# Side-chain swaps in a minibinder for a solute-binding protein

The target is a solute-binding protein family 3/N-terminal domain-containing protein from the Terrabacteria group.

Target sequence: MKSGELDCIMGCFSMEGRLDDYRWAGSYMVSRQVVAVNPESDIYHLQDLAGKTLAVQSTTKPEGIFLRRNDPRIPKLENLLSMGNRALIYTLLGKGYADAAGEHETSILQYMKGYDMEYRILPEPLMTVGIGVAFDKEDRRSLCQELDKTFREMRRDGTSERIIGKYLENPKQYLEVEKLAY

Starting binder sequence: DDDDDDFSKIEMYIFTLYLAQRIKENKHLVKRLVFKFSDDDAAEELVSFLKEEGFKPRLRRSKDGPRIIVDLDN

Modelled complex:
């Protein structure tokens, strides 16, 4: 290889449902879809969503989960509010027009930090997936394998924990990649 | 399709740091990262983040969207 160039096409794709479509380096990190509520809410577990109003962003994984209703942990809602704008989810929750929001965990954490808002994340995730770098199946370079090895080395030597810890509390929880069920 | 936006910005930044850190250490394999976006706002945010972390990103336009180029051996 005469030029060391890595083309990243938003290479942080969720691996869920795409394992066979690409070669993967990763997972390098765990990502969760979760339910958030106001701190004073009486909602503590997914079963407490029975008869409640939940906000999600349209076409996202949480929307699909609540629409399909094939997860026995999830009760019948009173309303599912599908919003076109992610920021509206937090407005609805904060103003009490929704009892809960389904959203990407790290987006919730970033919002809380950036806008000095406080929400509580329920302990049961809606979905847990691995994040990796996707390579074309026909890419014959060793780069995919070397990157995957590098991700494993960074998890083992503490580098990943230090990097994640610069931006997120409890960095070890995002490194539980061996527990993923693909 | 919202799957392209399933990552938070923090997760994208963490990925970028992983890649930049370890590719520098394996410089014979990769000397340049090219990030390909379809959205100018997301690309500009990554450029700002990379500059804050001590990298020297370059933004170029192409017909398929913005490209961010990071040289790792400079």
């Amino acid at each position: 290889m005469k030029s060391g160039e890595l083309d990243c096409i938003m290479g942080c794709f969720s691996m869920e449902g795409r394992l066979d479509d690409y070669r993967w380096a990763g997972s390098y990190m765990v990502s969760r879809q979760v339910v958030a509520v106001n701190p004073e809410s009486d909602i503590y577990h997914l079963q407490d969503l029975a008869g409640k109003t939940l906000a999600v962003q349209s076409t996202t994984k949480p929307e699909g989960i609540f629409l399909r209703r094939n997860d026995p942990r999830i009760p019948k809602l009173e309303n599912l509010l599908s919003m076109g704008n992610r920021a509206l989810i937090y407005t609805l929750l904060g103003k009490g027009y929704a009892d809960a929001a389904g959203e990407h965990e790290t987006s919730i954490l970033q919002y809380m930090k950036g806008y000095d808002m406080e929400y509580r994340i329920l302990p049961e995730p809606l979905m847990t997936v691995g994040i990796g770098v996707a390579f074309d199946k026909e890419d014959r370079r060793s780069l995919c394998q070397e990157l995957d090895k590098t991700f494993r080395e960074m998890r083992r030597d503490g580098t990943s924990e230090r990097i994640i810890g610069k931006y997120l509390e409890n960095p070890k929880q995002y490194l539980e990649v061996e527990k993923l069920a693909y | 399709d919202d799957d392209d936006d399933d990552f938070s910005k923090i997760e994208m930044y963490i990925f970028t740091l992983y890649l930049a850190q370890r590719i520098k250490e394996n410089k014979h394999l990769v000397k340049r990262l090219v990030f390909k976006f379809s959205d100018d706002d997301a690309a500009e945010e990554l450029v700002s983040f990379l500059k804050e972390e001590g990298f020297k990103p370059r933004l170029r336009r192409s017909k398929d969207g913005p490209r961010i180029i990071v040289d790792l051996d400079n």

All structures and binding effects described here are predicted by computation, and none has been measured.

## 1. D2T

Swapping Asp2 for threonine leaves the modelled interface essentially unchanged. Either side chain only grazes target Thr59 from the binder's N-terminal loop, so there is probably little to gain or lose. The starting design remains the baseline.

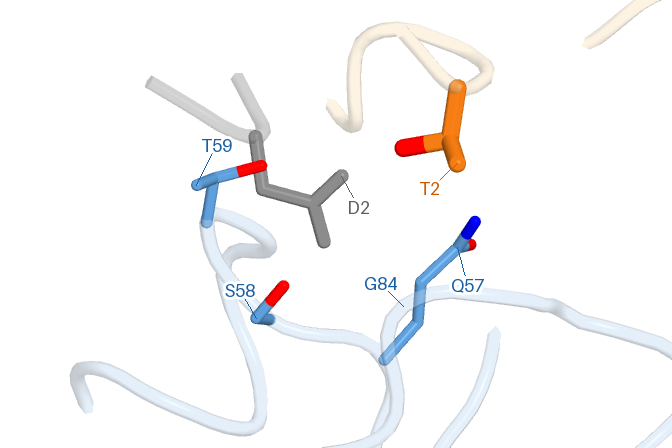
D2T near target Thr59, with the old binder overlaid on the new pose, the old side chain gray, the new one orange and target residues blue. Each close-up shows one of several predicted models, with close polar atoms joined by dashes; the discussion ignores those that don't recur across predictions.

## 2. I14L and E53F

This pair is expected to reduce affinity, and it is dropped. In the baseline, Ile14 in the binder's first helix packs against target Met29 and Ile164. Glu53, in the second helix, forms a salt bridge with target Lys166 and a hydrogen bond with target Tyr167. The variant yields no reliable pose, so its contacts cannot explain the result. Leucine's different branching or phenylalanine's bulk could be responsible.

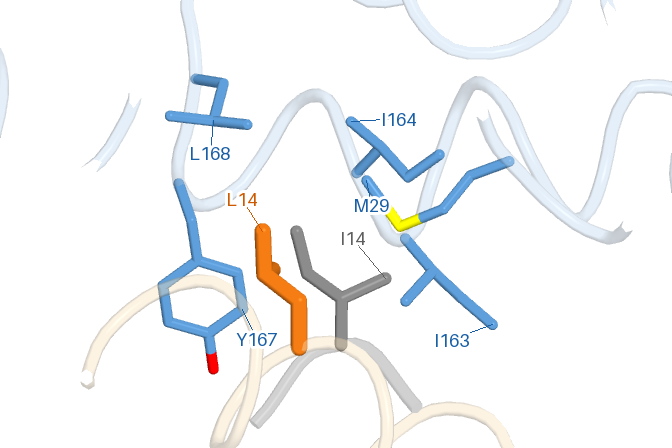
I14L among target Met29, Ile163, Ile164, Tyr167 and Leu168.

## 3. Y18L

Predicted affinity holds steady with Y18L, and the baseline stays. Tyr18, on the first helix, fills a largely hydrophobic pocket formed by target Tyr28, Phe151, Met154, Ser160, Ile163 and Ile164, and hydrogen-bonds to the serine. Leucine gives up that bond and no longer reaches target Phe151 or Ile164. A partial nonpolar filling appears to be enough.

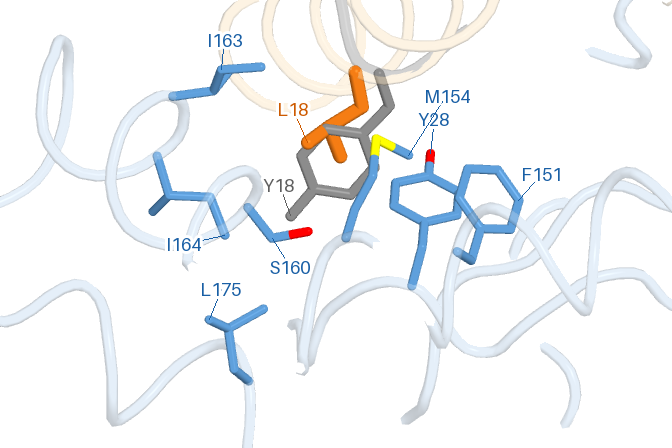
Y18L with target Tyr28, Phe151, Met154, Ser160, Ile163 and Ile164.

## 4. K9Y and R22E

Together, these first-helix swaps make little difference to the modelled interface and are not kept. Lys9 only brushes target Gln110, whereas Tyr9 makes a backbone hydrogen bond to it. Arg22 packs against target Thr150 and Met154 and pairs with target Asp157; Glu22 replaces all this with a hydrogen bond to Thr150. Tolerance of a charge reversal suggests the salt bridge matters little, although Tyr9 could be compensating.

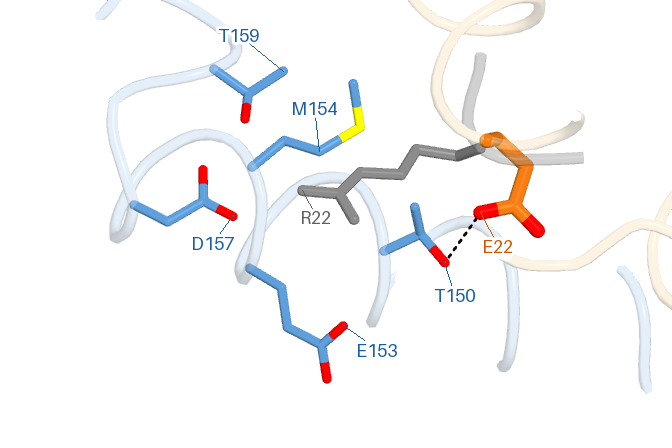
R22E beside target Thr150, Glu153, Met154 and Asp157.

## 5. E53V

No appreciable change in affinity is expected from E53V, so the baseline stands. Valine loses the glutamate's bonds to target Lys166 and Tyr167 and finds no lasting contact of its own. Those bonds seem dispensable, which makes their loss an unlikely explanation for variant 2.

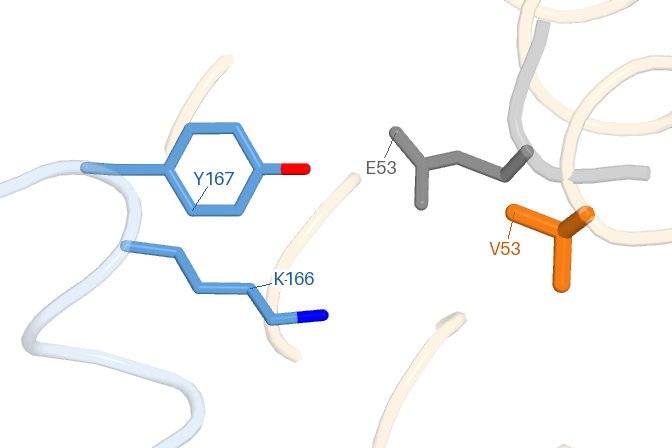
E53V opposite target Lys166 and Tyr167.

## 6. D2Q and V34L

The modelled interface comes out about level, and neither swap is adopted. Gln2, like the aspartate, scarcely meets target Thr59. Val34 lies in the binder's first strand, packing on target Glu5 and making backbone hydrogen bonds with target Leu6 and Cys8. Leu34 only packs against Leu6, and the pose shifts. New contacts from binder Lys9 to target Gln110 and from binder Tyr13 to target Tyr167 may offset the lost strand pairing.

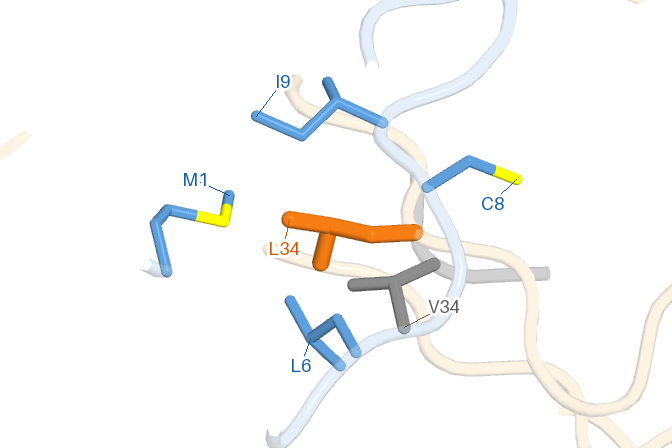
V34L near target Leu6, Cys8 and Ile9, with the old binder overlaid on the new pose.

## 7. Y18F

Y18F has no clear effect on predicted affinity and is set aside. Phenylalanine keeps all of the tyrosine's packing but lacks the hydroxyl that bonds to target Ser160. Taken with Y18L, this suggests that the pocket accepts several large hydrophobic side chains and does not need the hydrogen bond.

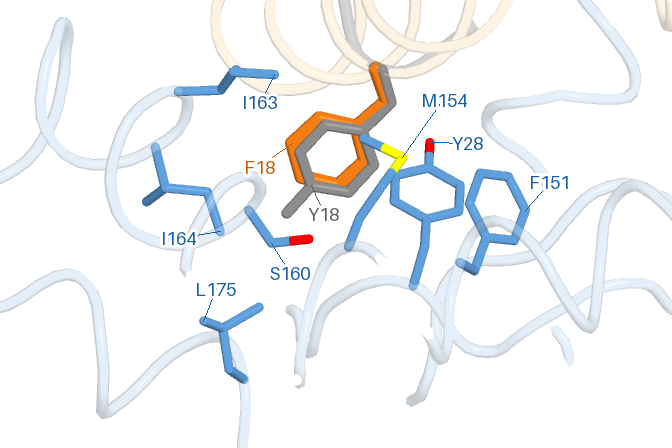
Y18F with target Tyr28, Phe151, Met154, Ser160, Ile163 and Ile164.

## 8. L17M and L29Q

With these first-helix swaps the modelled interface is much as before, and the baseline is retained. Met17 lies against target Ile163 and Tyr167 just as leucine does, as might be expected of a similarly sized nonpolar residue. Gln29 gives up the leucine's packing on target Glu146 and only skims target Gly4. Binder Arg22 picks up a salt bridge to Glu146, possibly masking a loss.

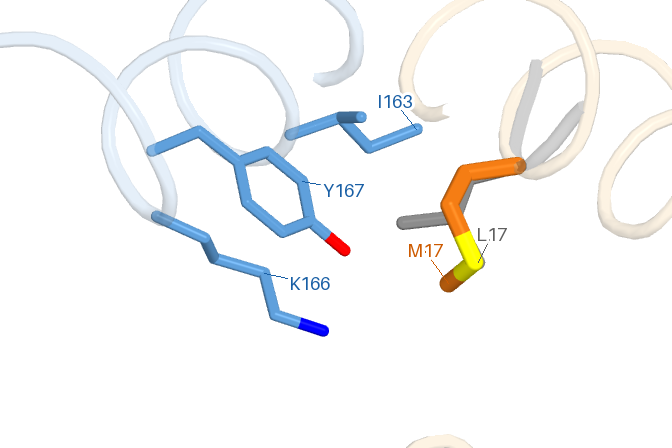
L17M beside target Ile163, Lys166 and Tyr167.

## 9. F7I

The modelled interface improves with F7I, which becomes the baseline. This loop residue, just before the first helix, packs against target Phe13 and Ile131 both before and after the swap, so its own partners do not explain the gain.

The neighbouring loop does rearrange. Binder Asp6 gains packing on target Gly11 and Ser14, and Asp5 takes over its backbone hydrogen bond to target His104, while a few first-helix contacts lapse. The smaller side chain may let the loop settle more snugly.

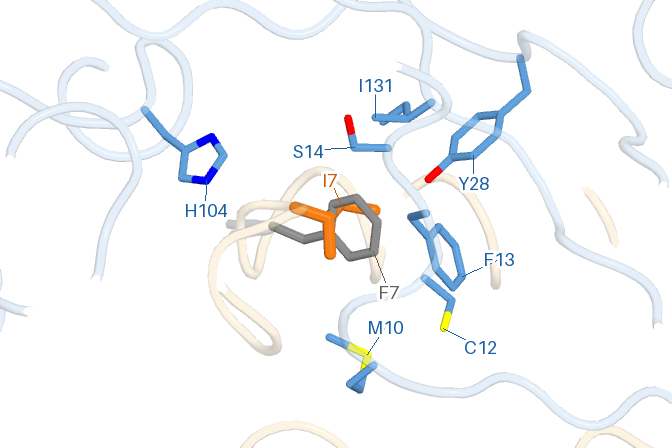
F7I among target Met10, Phe13, His104 and Ile131.

## 10. L29E and R32Y

The modelled interface deteriorates under this pair, and it is discarded. Leu29 rests on target Glu146 and Thr150, whereas Glu29 holds no stable contact, perhaps because the two glutamates repel. In the first strand, Arg32 packs on target Glu5 and makes backbone hydrogen bonds with target Gly4 and Leu6. Tyr32 removes a like-charge encounter with target Lys2 but hardly reaches the target, and the backbone bond from binder Lys36 to target Cys8 also goes. Either swap could be costly.

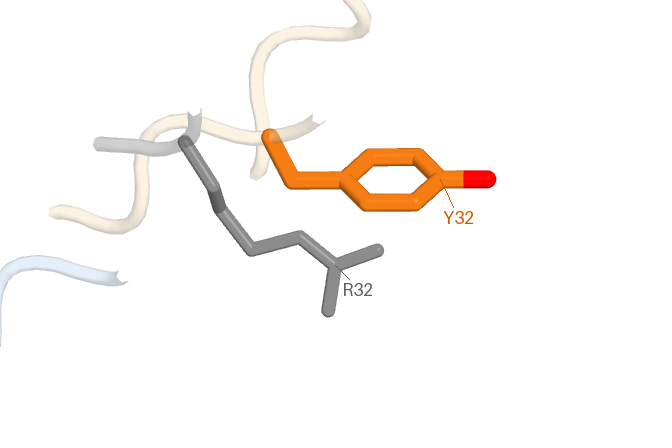
R32Y, with the old binder overlaid on the new pose and no target residue near enough to draw.

## 11. D6T

D6T is expected to reduce affinity and is not carried forward. From the N-terminal loop, Asp6 packs on target Gly11 and Ser14, hydrogen-bonds to the backbone of target Cys12 and forms a salt bridge with target Arg18. Threonine keeps only the Gly11 contact. A carboxylate probably suits this site because it can accept hydrogen bonds while pairing with the arginine, a combination that neutral threonine cannot offer.

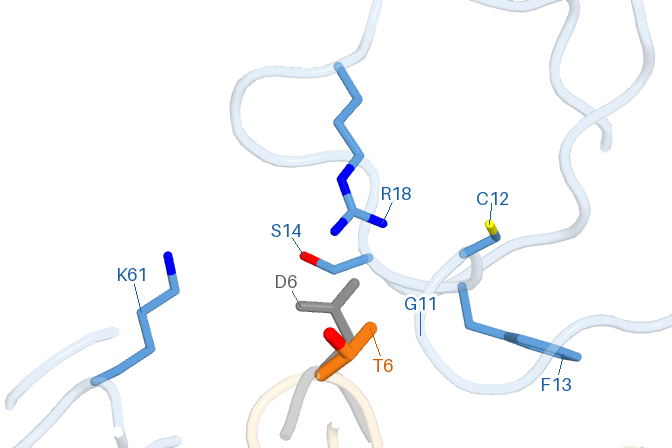
D6T with target Gly11, Cys12, Ser14 and Arg18.

## 12. Y13K and R22L

These two first-helix swaps are expected to enhance affinity greatly, and both enter the baseline. Tyr13 has no persistent partner, but Lys13 packs against target Tyr167, plausibly through its aliphatic stem. Arg22 packs on target Thr150 and Met154 and, in the outgoing baseline, pairs with target Glu153. Leu22 instead sits against target Leu147, Thr150 and Phe151, a mostly nonpolar patch that should suit it better than it suits arginine or glutamate.

The pose also shifts. Binder Ile14 gains target Tyr167 and Leu168, and binder Gln21 reaches target Met154. The first strand changes register, with its Lys36 now pairing with target Ile9 and Gly11. Neither swap is tested alone, so the credit belongs to the pair.

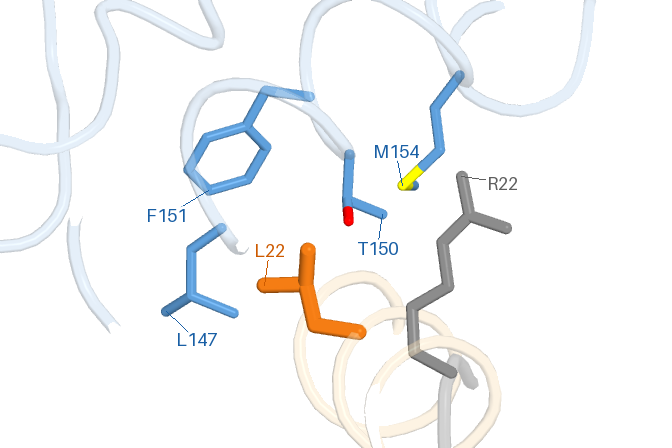
R22L with target Leu147, Thr150, Phe151 and Met154, with the old binder overlaid on the new pose.

## 13. L29E and K36V

Here the modelled interface deteriorates sharply, and the baseline is kept. Glu29 again loses the leucine's contact with target Glu146. In the first strand, Lys36 packs on target Cys8 and Met10 and makes backbone hydrogen bonds with target Ile9 and Gly11, while Val36 is left barely in reach of Met10. Binder Leu33 also loses target Ile9, and binder Asn26 its hydrogen bond to target Thr150. The strand and the end of the helix both appear to loosen.

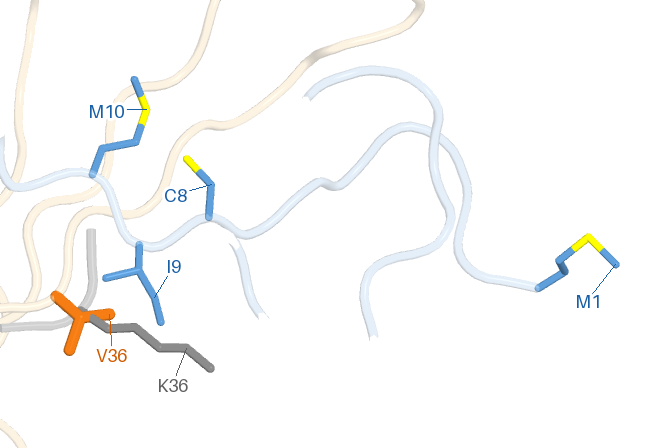
K36V, from the variant with L29E, near target Cys8, Ile9 and Met10.

## 14. K36V

On its own, K36V is expected to reduce affinity, though less severely, and it too is dropped. Valine preserves both backbone hydrogen bonds and the packing on target Met10, but loses target Cys8. Although valine generally favors strands, it may be too short to replace the lysine's stem. The comparison with variant 13 indicates that L29E adds a penalty of its own, at least alongside Val36.

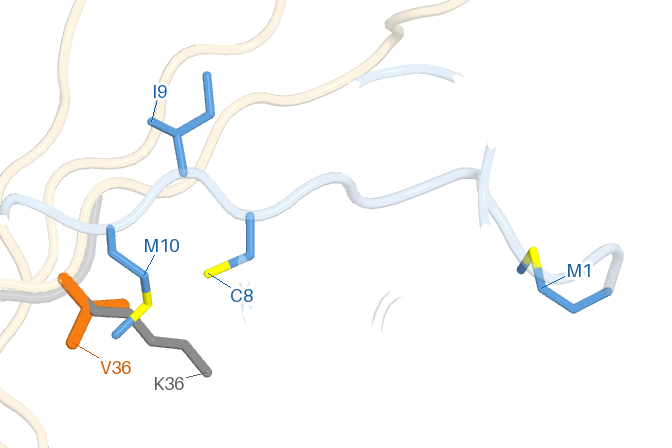
K36V as a single swap, near target Cys8, Ile9 and Met10.

## 15. I10V

Shortening Ile10 to valine neither improves nor harms the modelled interface noticeably, so the baseline stays. Both residues pack from the first helix against target Thr106 and Tyr167, and valine also touches target Gln110. The extra carbon of isoleucine seems unnecessary.

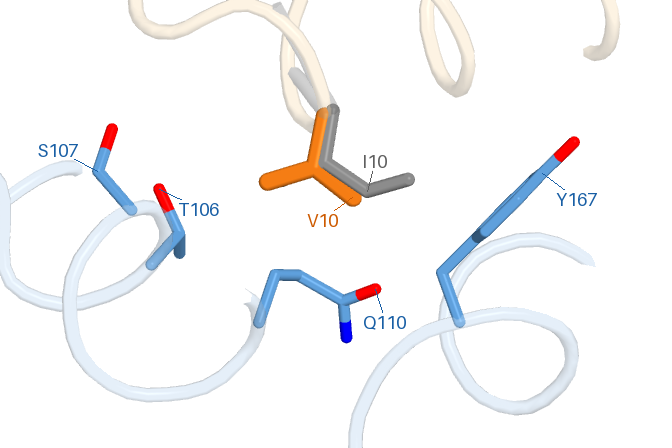
I10V among target Thr106, Ser107, Gln110 and Tyr167.

## 16. D4K and D5Q

Affinity is predicted to stay about the same with these N-terminal loop swaps, which are not kept. Asp4 has only a glancing contact with target Gly11, as Lys4 does with target Thr59. Asp5 packs on target Thr60 and hydrogen-bonds to the backbone of target Lys61; Gln5 instead bonds to target Arg86 and makes a backbone hydrogen bond to target His104. Unlike position 6, these positions appear not to need an acid.

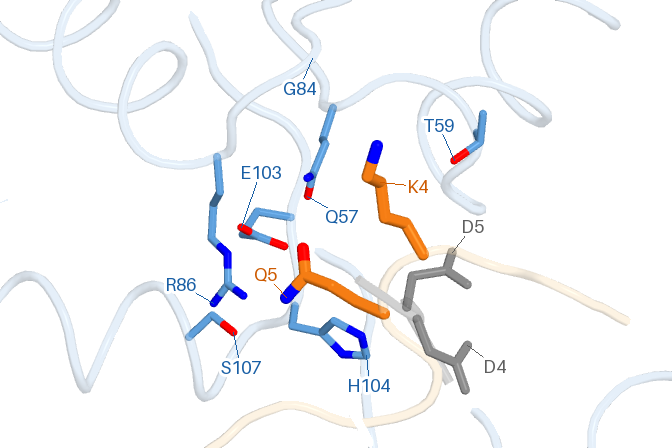
D4K and D5Q near target Thr59, Arg86, Glu103 and His104.

## The resulting design

The best design is variant 12, which carries F7I, Y13K and R22L. Its interface is modelled with confidence and is greatly improved over the start.

Final binder sequence: DDDDDDISKIEMKIFTLYLAQLIKENKHLVKRLVFKFSDDDAAEELVSFLKEEGFKPRLRRSKDGPRIIVDLDN

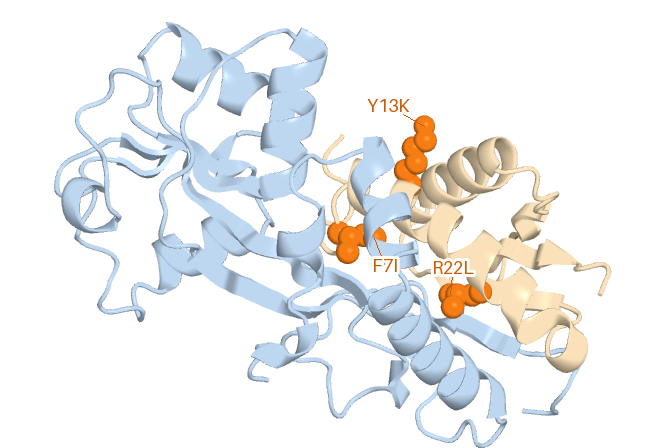
The whole final complex, with the target pale blue, the binder pale orange and the side chains changed by F7I, Y13K and R22L as orange spheres.

## What the predictions favor for this target

The predictions favor a first helix that presents nonpolar side chains to the target's helices. Binder Ile14 covers target Met29, Ile164, Tyr167 and Leu168. Leu22, against target Leu147 and Phe151, is favored in combination with Lys13 on target Tyr167. Position 18 accepts tyrosine, phenylalanine or leucine, position 17 leucine or methionine, and position 10 isoleucine or valine, though 17 and 18 are tested only in the starting design. Binder Glu11 hydrogen-bonds to target Ser31 and Thr106, but is never varied.

In the preceding loop, the models prefer aspartate at position 6, facing target Arg18, and isoleucine over phenylalanine at position 7. The first strand pairs with the target's backbone through Val34 and Lys36, and the long lysine is preferred to valine. Binder positions 2, 4 and 5 look permissive, and the salt bridge from position 53 appears optional.

The predictions argue against threonine at 6, valine at 36 and glutamate at 29, near target Glu146. I14L with E53F, and R32Y with L29E, are unfavorable as pairs, with the share of each swap unresolved.